Biochemist: The starting design is a nanobody against a pentatricopeptide repeat-containing protein from Ceratopteris richardii.

Target: MVDAGQVEKAFSVFEDGKKIYKDLMMSIMIDGLGRARKFEEAMNLLKEMKNRGIQPDVVVFNSLIARLCKGGEGEEALDLYQNMASYGCKPNRITRDILNTS

Starting nanobody: QVQLVESGGGVVQAGGSLRLSCAASGSISNLSSMAWYRQAPGNVRRLVAAIDAEDNAPNYEDSVRGRFTISRDNAENTVSLQMNSLKPEDTAIYYCNVRQRTGNRYRTSSSWGQGTQVTVSS

Predicted structure:
């Protein structure tokens, strides 16, 4: 028999797990949207991650920036690059290399 | 359209300081970021520093981090670049950049200044 305190604790652990899966799922969805060349949807989801306090890692940014460049969306790639700090992400050498060869 | 006027360039000795300023005027709406780029002879134009229009989060190229400071004045639509501990490698034409969103998609566009020469002598 599970008392109310144990149920509440179990629910808290479940919700923590859902948050971790949400972070991974949003990153996967951004990559999938970028592959499908649905860039506006990818950028909207990235803004949603920021609004929820979820910080994508630099690999997510580099992938999206590269796909934007290859898709002829160079201005949008630069916009994302210039604003990466607002998402809590610092560009790295790979980020700069992608933009310099575009 | 946005008009950008840069000032503050010039010739300075290594170890010296300069402050670049860029005043933006005209149709300034849906601002995404303001930035400084530079182009050394024989090289492509590269980002030096950018500042996000919503939260003022700065983004610096690694070679200038700790020496350069980007800042803006929202009331005057002015972005500045304080450049300290200047090195000959910092010699370049520095360009002001303003990015704006169209508002109906994720689309953005850039406006550029004419550039201001910075020359750091050894």
């Amino acid at each position: 028999m599970v008392d109310a305190g144990q149920v509440e604790k179990a629910f808290s652990v479940f919700e923590d797990g859902k948050k971790i899966y949400k972070d991974l799922m949003m990153s996967i969805m951004i990559d999938g949207l970028g592959r499908a060349r649905k860039f506006e949807e990818a950028m909207n989801l990235l803004k949603e991650m920021k609004n929820r306090g979820i910080q994508p890692d630099v690999v997510v940014f580099n992938s999206l920036i590269a796909r934007l460049c290859k898709g002829g969306e160079g201005e949008e790639a630069l916009d994302l690059y210039q604003n990466m700090a607002s998402y809590g992400c610092k560009p790295n050498r790979i980020t700069r290399d992608i933009l310099n060869t575009s | 359209q946005v008009q950008l006027v840069e000032s503050g360039g010039g010739v300075v000795q290594a170890g010296g300081s300069l402050r670049l300023s860029c005043a933006a005027s005209g149709s300034i709406s849906n601002l995404s970021s303001m930035a400084w780029y530079r182009q050394a002879p024989g090289n492509v134009r590269r980002l030096v520093a950018a500042i996000d229009a919503e939260d003022n989060a700065p983004n610096y190229e690694d070679s200038v981090r700790g020496r350069f400071t980007i800042s803006r004045d929202n009331a005057e639509n002015t972005v500045s670049l304080q450049m300290n501990s200047l090195k000959p490698e910092d010699t370049a034409i520095y360009y002001c950049n303003v990015r704006q969103r169209t508002g109906n998609r994720y689309r953005t566009s850039s406006s550029w200044g004419q550039g201001t020469q910075v020359t750091v002598s050894s």

How does it sit?

Structural biologist: It lies across a mostly helical surface. Every structure and effect on binding here comes from computation, not experiment. Numbering runs sequentially along each chain, without an antibody scheme.

The binder's Ser33, Tyr37 and Asn97 hydrogen-bond to target Gln82, while Leu47 and Ala50 pack against it. The CDR2 loop covers target Ala85 and Ser86. CDR3 follows the target's acidic Glu73, Glu75, Glu76 and Asp79, and sets its own Tyr106 against target Phe39 and Met43.

Biochemist: What does Asn30→Ser do?

Structural biologist: Asn30, in CDR1, has no lasting contact with the target. Predicted binding is much weaker with serine, and the nanobody can no longer be placed reliably. The contacts don't explain this.

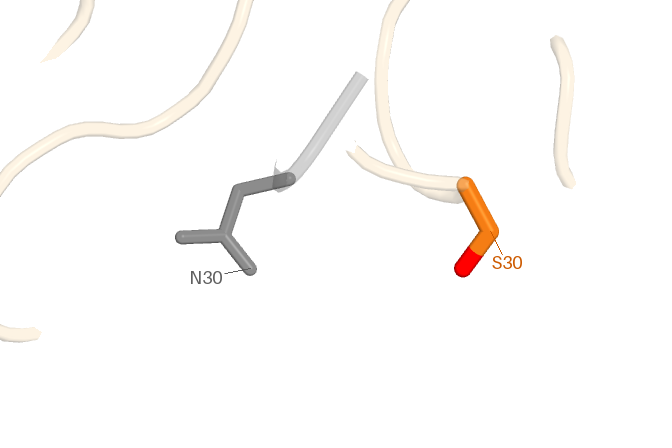
Asn30→Ser overlaid on the earlier pose, with the old side chain gray and the new one orange; target residues, blue in close-ups, are too distant to appear. Dashes in these pictures mark polar contacts in a single prediction; the discussion ignores those that don't recur across predictions.

Biochemist: And Ser110→Asn, in CDR3?

Structural biologist: Ser110 only grazes target Glu75. The edit is computed to be highly unfavorable, leaving no dependable pose. The larger amide may lack room beside the target helix.

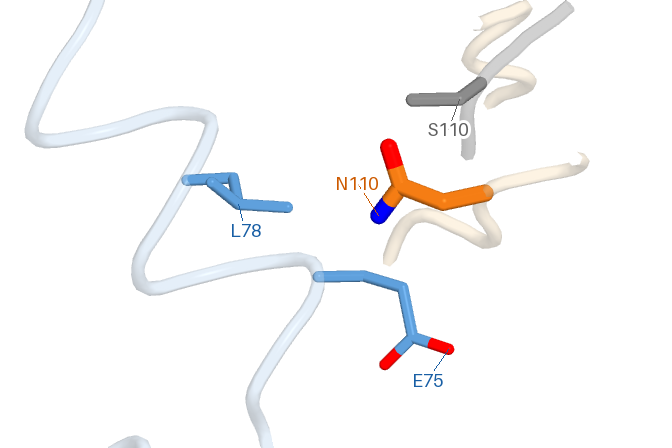
Ser110→Asn beside target Glu75 and Leu78.

Biochemist: What about Tyr106→Ser?

Structural biologist: This CDR3 tyrosine rests against target Phe39, Glu40, Met43 and Glu76 and hydrogen-bonds to Glu73. The variant is a far poorer predicted binder, with no clear placement. Serine keeps a hydroxyl, but probably cannot cover the patch as the ring does.

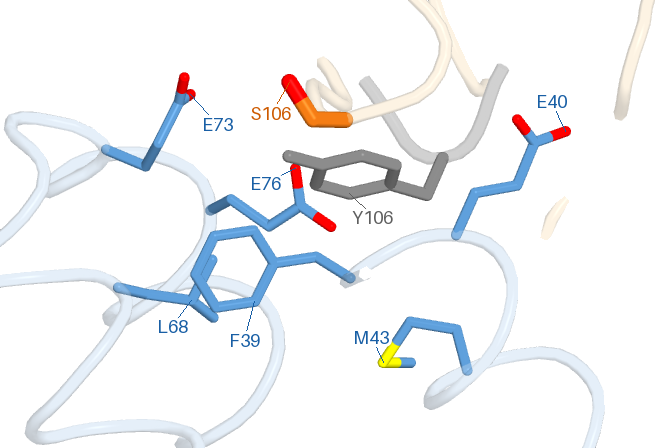
Tyr106→Ser with target Phe39, Glu40, Met43, Glu73 and Glu76.

Biochemist: How does Asn97→Ser fare?

Structural biologist: Asn97, at the base of CDR3, hydrogen-bonds to target Gln82. The serine version is predicted to bind much more weakly, and its pose is uncertain. The shorter side chain may fail to reach that glutamine.

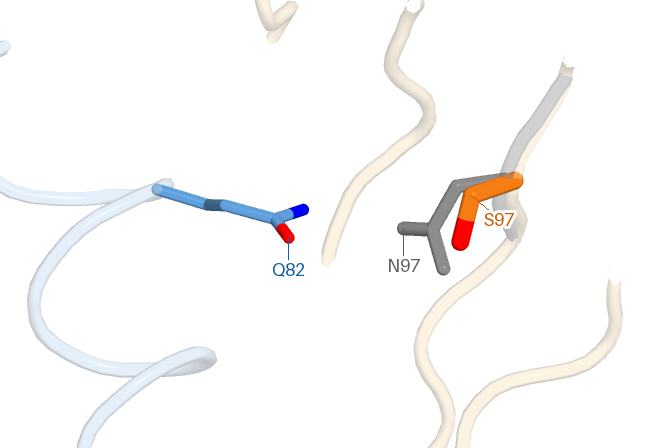
Asn97→Ser overlaid on the earlier pose, near target Gln82.

Biochemist: In CDR2, what happens with Asp55→Thr?

Structural biologist: Asp55 sits against target Ser86 and hydrogen-bonds to it. Predicted binding is far weaker, and no trustworthy complex emerges. Neutral, branched threonine plausibly cannot present an oxygen where the carboxylate does.

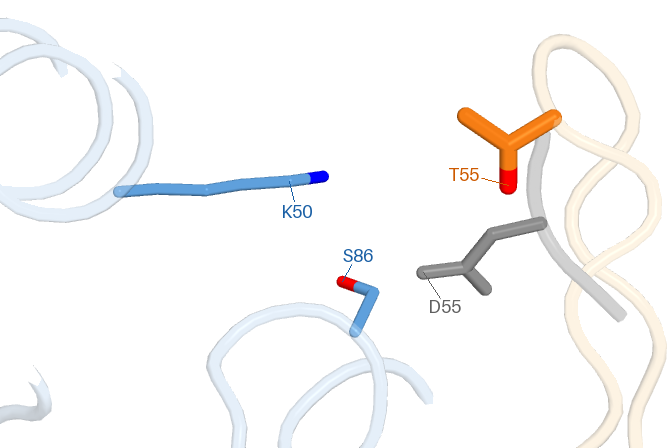
Asp55→Thr with target Lys50 and Ser86.

Biochemist: This round combines Ser32→Lys + Ser33→Gln + Arg105→Asn + Arg107→His. What do those positions touch?

Structural biologist: In CDR1, Ser32 hydrogen-bonds to target Asp79 and Asn83, and Ser33 to target Gln82. In CDR3, Arg105 forms a salt bridge with target Glu40, and Arg107 with target Glu73 and Glu76. The combination is computed to be very unfavorable and gives no reliable pose. Crowding in CDR1 or lost charge pairs could be responsible, but no single edit can be blamed.

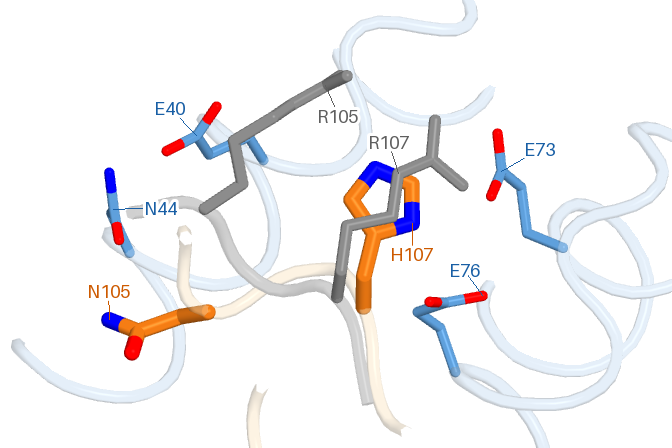
Arg105→Asn + Arg107→His overlaid on the earlier pose, with target Glu40, Asn44, Glu73 and Glu76.

Biochemist: And Arg105→Ser by itself?

Structural biologist: Arg105 lies against target Glu40 as well as pairing with its charge. The variant is predicted to bind more tightly and replaces the starting design as the current lead. Serine merely brushes Glu40, so that salt bridge appears dispensable. Perhaps restraining a long, flexible arginine costs more than the pairing returns.

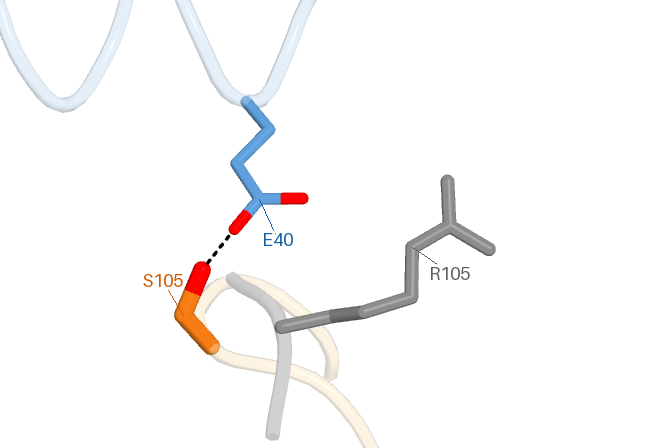
Arg105→Ser beside target Glu40.

Biochemist: On that lead, what does Thr108→Val do?

Structural biologist: Thr108, in CDR3, hydrogen-bonds to the backbone of target Glu75, rests on target Asp79, and bonds through its own backbone to target Glu76. Predicted binding is weaker with valine. It packs against all three and keeps the Glu76 bond, but has no hydroxyl for Glu75. Elsewhere, binder Asp55 and Asn97 lose their hydrogen bonds to target Ser86 and Gln82, and binder Arg99 trades its bond to the Glu75 backbone for one to Gln82. Since valine and threonine are similar in shape, the hydroxyl probably helps seat the loop.

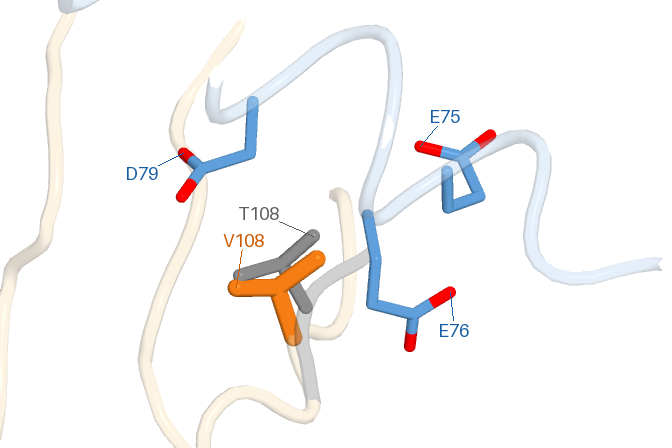
Thr108→Val with target Glu75, Glu76 and Asp79.

Biochemist: And next door, Ser109→Pro?

Structural biologist: Ser109 has only glancing contact with target Glu75. Proline makes a much poorer predicted binder with no settled pose. Its ring restricts the backbone and removes an amide hydrogen, which may distort CDR3.

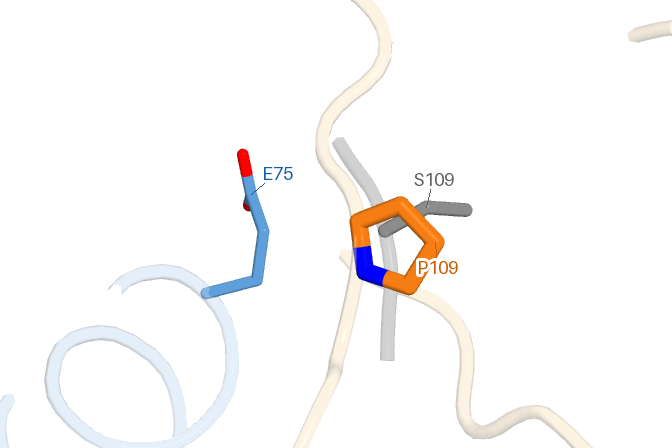
Ser109→Pro overlaid on the earlier pose, near target Glu75.

Biochemist: What about Asp52→Ala?

Structural biologist: In the current lead, this CDR2 aspartate touches target Ser86 and hydrogen-bonds to it. The edit is computed to be favorable and is carried forward. Alanine just skims target Asn83 and Ser86. Binder Glu54 gains a salt bridge to target Lys50, while binder Leu47 loses its packing against target Gln82. Removing a charge from this acidic loop may let it settle more comfortably against the helix.

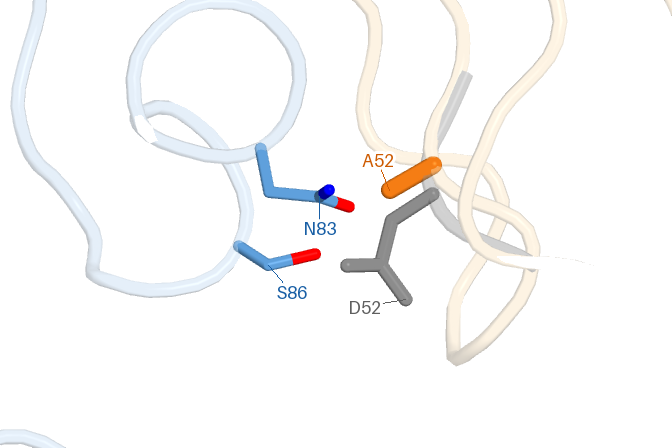
Asp52→Ala with target Asn83 and Ser86.

Biochemist: How does Met34→Ala + Pro58→Thr + Arg99→Met + Ser109→Lys turn out?

Structural biologist: Met34, in CDR1, has no persistent contact. Pro58, in CDR2, grazes target Ala85, and Ser109 grazes target Glu75. Arg99, in CDR3, lies on target Leu78 and Asp79 and holds Glu75 by a salt bridge and a hydrogen bond to its backbone. Predicted binding is stronger, so all four edits join the current lead.

Met99 packs along target Glu75, Leu78 and Asp79. Ala34 lightly touches target Gln82, while Thr58 and Lys109 remain marginal. Binder Ser33 gains a hydrogen bond to target Asp79, binder Ala35 packs against target Gln82, and the backbone of binder Ser110 bonds to target Glu75. In exchange, binder Asn59, Asp62 and Arg65 lose, respectively, a hydrogen bond to the target's Tyr81 backbone, a salt bridge to its Arg96 and packing against its Lys90. Methionine may suit the nonpolar surface around Leu78, but its contribution isn't isolated.

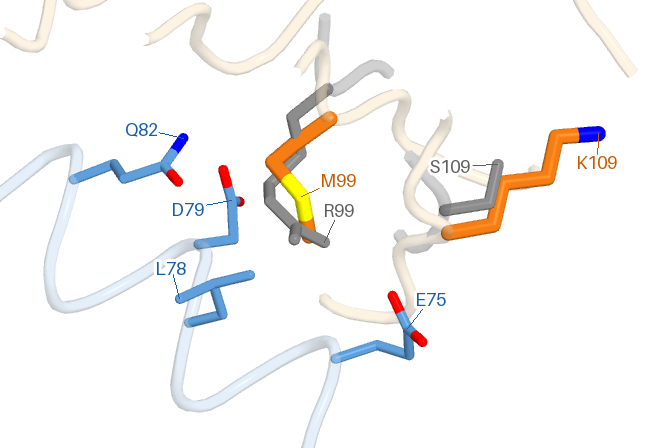
Arg99→Met + Ser109→Lys with target Glu75, Leu78, Asp79 and Gln82.

Biochemist: What follows from Asn97→Gly?

Structural biologist: Asn97 still hydrogen-bonds to target Gln82. With glycine, the nanobody is predicted to bind far more weakly and cannot be positioned with confidence. Together with the serine result, this suggests that the amide's reach and hydrogen bonding matter.

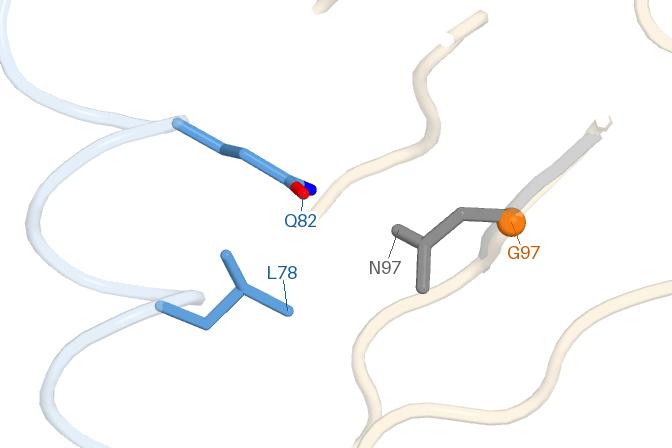
Asn97→Gly overlaid on the earlier pose, with target Leu78 and Gln82.

Biochemist: And Ala34→Glu + Ala52→Leu + Tyr106→Asn + Arg107→His?

Structural biologist: Ala34 brushes target Gln82, and Ala52 target Asn83 and Ser86. Tyr106 covers the patch around target Phe39 and Met43, and Arg107 pairs with target Glu73. This set is computed to be strongly unfavorable, with no convincing pose. It enlarges two small residues while removing the tyrosine ring and a charge pair, any of which might contribute.

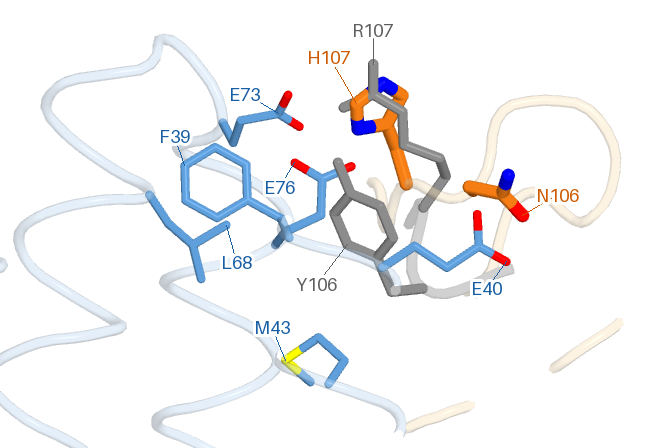
Tyr106→Asn + Arg107→His overlaid on the earlier pose, with target Phe39, Glu40, Met43, Glu73 and Glu76.

Biochemist: What does Tyr106→Asn do alone?

Structural biologist: The tyrosine contacts target Phe39, Glu40, Met43, Glu73 and Glu76, with a hydrogen bond to Glu73. The variant is a poorer predicted binder. Asparagine touches and hydrogen-bonds to Glu40 but leaves the rest of the patch, so, as with serine, lost ring packing is the likely cost. The drop is smaller than in the previous round, suggesting that the other edits there added to it.

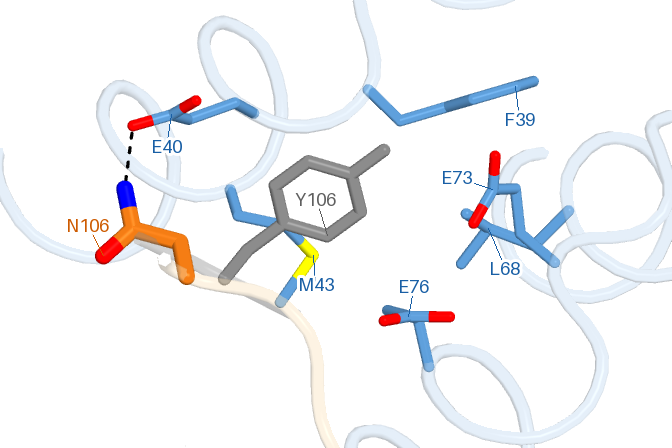
Tyr106→Asn with target Phe39, Glu40, Met43, Glu73 and Glu76.

Biochemist: How about Ser33→Lys + Met99→Phe + Ser105→Ala + Tyr106→Phe?

Structural biologist: Ser33 hydrogen-bonds to target Asp79 and Gln82, and Met99 lies along target Glu75, Leu78 and Asp79. Ser105 skims target Glu40, and Tyr106 bonds to target Glu73 from its patch. Predicted binding is much weaker, and the arrangement becomes uncertain. Lys33 or Phe99 might crowd the helix, and Phe106 lacks the bonding hydroxyl, but these effects can't be separated.

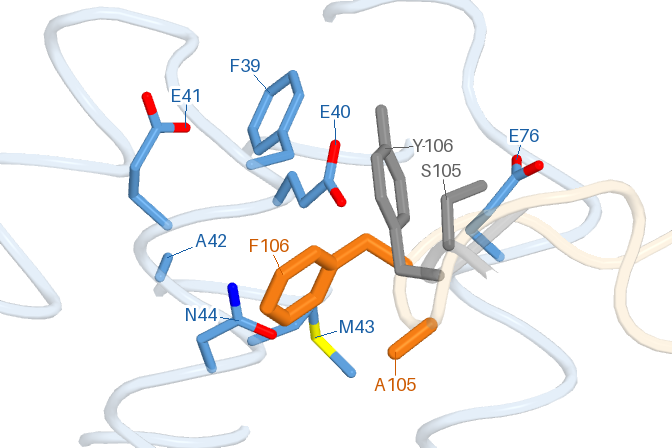
Ser105→Ala + Tyr106→Phe overlaid on the earlier pose, with target residues including Phe39, Glu40, Met43 and Glu76.

Biochemist: And Ser32→Tyr + Ser33→Arg + Asp55→Ser + Arg107→Lys?

Structural biologist: Between them, the serines hydrogen-bond to target Asp79, Gln82 and Asn83. Asp55 bonds to target Ser86 and now pairs with target Lys50, while Arg107 pairs with target Glu73. The result is a far poorer predicted binder without a credible pose. Each combination that enlarges Ser33 fares badly, which hints at tight space, though other edits always accompany it.

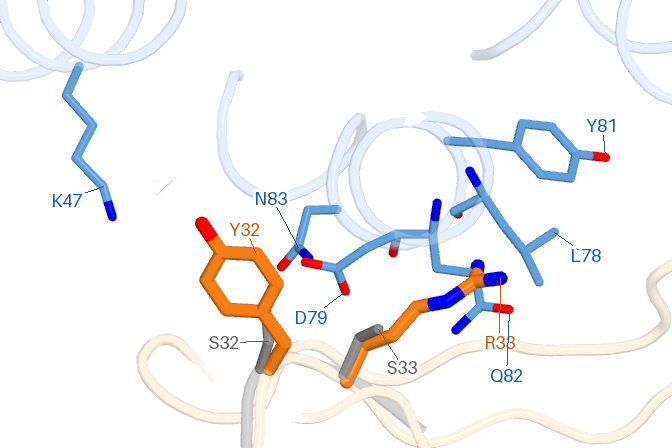
Ser32→Tyr + Ser33→Arg with target residues including Asp79, Gln82 and Asn83.

Biochemist: What does Asn56→Gly change?

Structural biologist: Asn56, in CDR2, makes no consistent target contact. Predicted binding is about the same, and the current lead keeps asparagine. Glycine makes no contact either, so this side chain probably matters little.

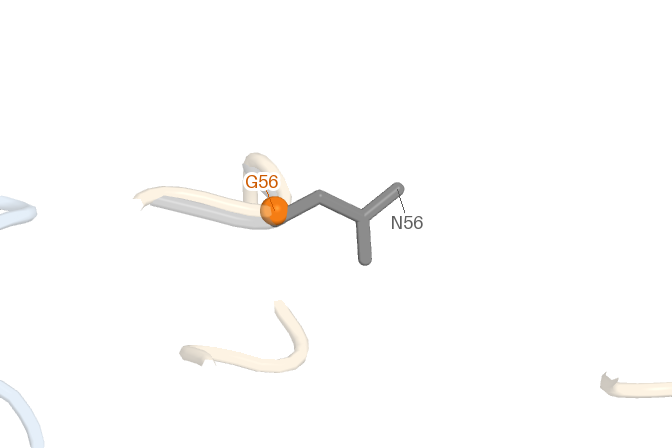
Asn56→Gly, with no target residue near enough to show.

Biochemist: And Ser32→Asn?

Structural biologist: Ser32 hydrogen-bonds to target Asp79 and Asn83. The edit is computed to be roughly neutral and isn't kept. Asparagine retains the Asp79 bond and packs against that residue, perhaps offsetting the lost bond to Asn83.

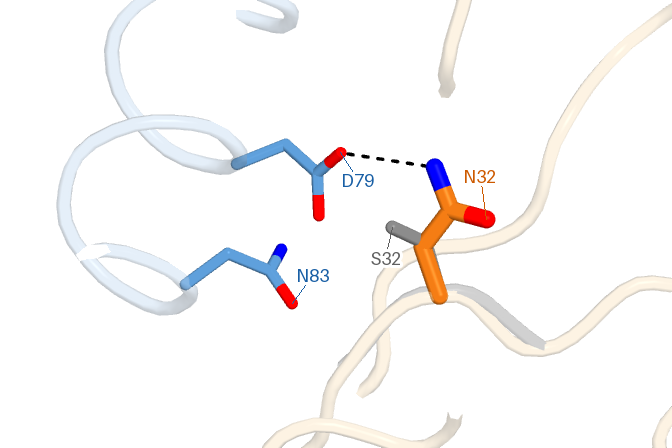
Ser32→Asn with target Asp79 and Asn83.

Biochemist: What happens with Ala34→Met + Ala52→Asp + Met99→Arg + Gly103→Pro?

Structural biologist: The alanines lightly touch target Gln82, Asn83 and Ser86, and Met99 rests on target Glu75, Leu78 and Asp79. Gly103, in CDR3, has no stable contact. This variant is predicted to bind much more weakly.

Asp52 hydrogen-bonds to target Asn83 and Ser86, and Arg99 forms salt bridges with target Glu75 and Asp79, while Met34 and Pro103 make no lasting contact. Binder Asp62 and Arg101 add salt bridges to target Arg96 and Asp79. However, the contacts gained earlier by binder Ser33, Ala35 and Ser110 disappear. Close fit may matter more here than extra charge pairs, although the proline could also be responsible.

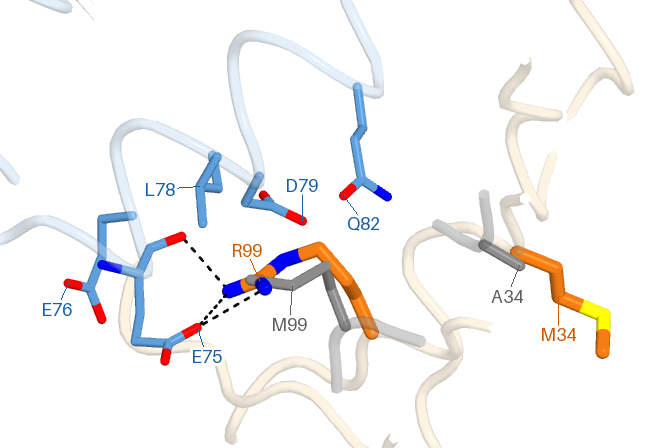
Ala34→Met + Met99→Arg with target Glu75, Glu76, Leu78, Asp79 and Gln82.

Biochemist: Which design is best overall?

Structural biologist: The one carrying Met34→Ala + Asp52→Ala + Pro58→Thr + Arg99→Met + Arg105→Ser + Ser109→Lys. It is a far better predicted binder than the start, and its interface is modelled with confidence.

Final nanobody: QVQLVESGGGVVQAGGSLRLSCAASGSISNLSSAAWYRQAPGNVRRLVAAIAAEDNATNYEDSVRGRFTISRDNAENTVSLQMNSLKPEDTAIYYCNVMQRTGNSYRTKSSWGQGTQVTVSS

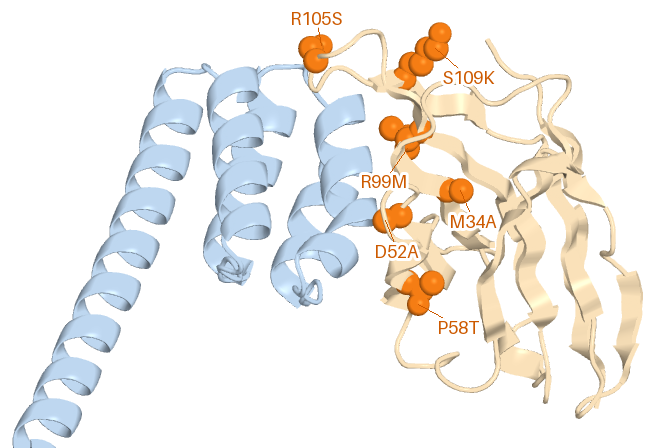
The final complex, with the target pale blue, the binder pale orange and side chains that differ from the start as orange spheres.

Biochemist: So what does this target want from a binder?

Structural biologist: The predictions favor a close polar fit around target Asp79, Gln82 and Asn83, supplied by binder Ser32, Ser33, Tyr37 and Asn97, with small Ala35 and Ala50 against Gln82. Position 32 also accepts asparagine, whereas shortening Asn97 is costly.

In CDR3, they favor tyrosine at 106 for the patch around target Phe39 and Met43, and threonine at 108 for its bond to the target's Glu75 backbone. Serine is preferred to asparagine at 110. The best design also has Met99 over target Leu78 and Arg107 paired with target Glu73, though neither is tested alone. In CDR2, aspartate at 55 suits target Lys50 and Ser86, while alanine is preferred to aspartate at 52.

The predictions argue against proline at binder position 109, serine at 30 and, less certainly, bulky residues at 33. They also caution against assuming that an acidic surface needs arginine at every opportunity: at binder position 105, a small serine is favored even though it gives up a salt bridge.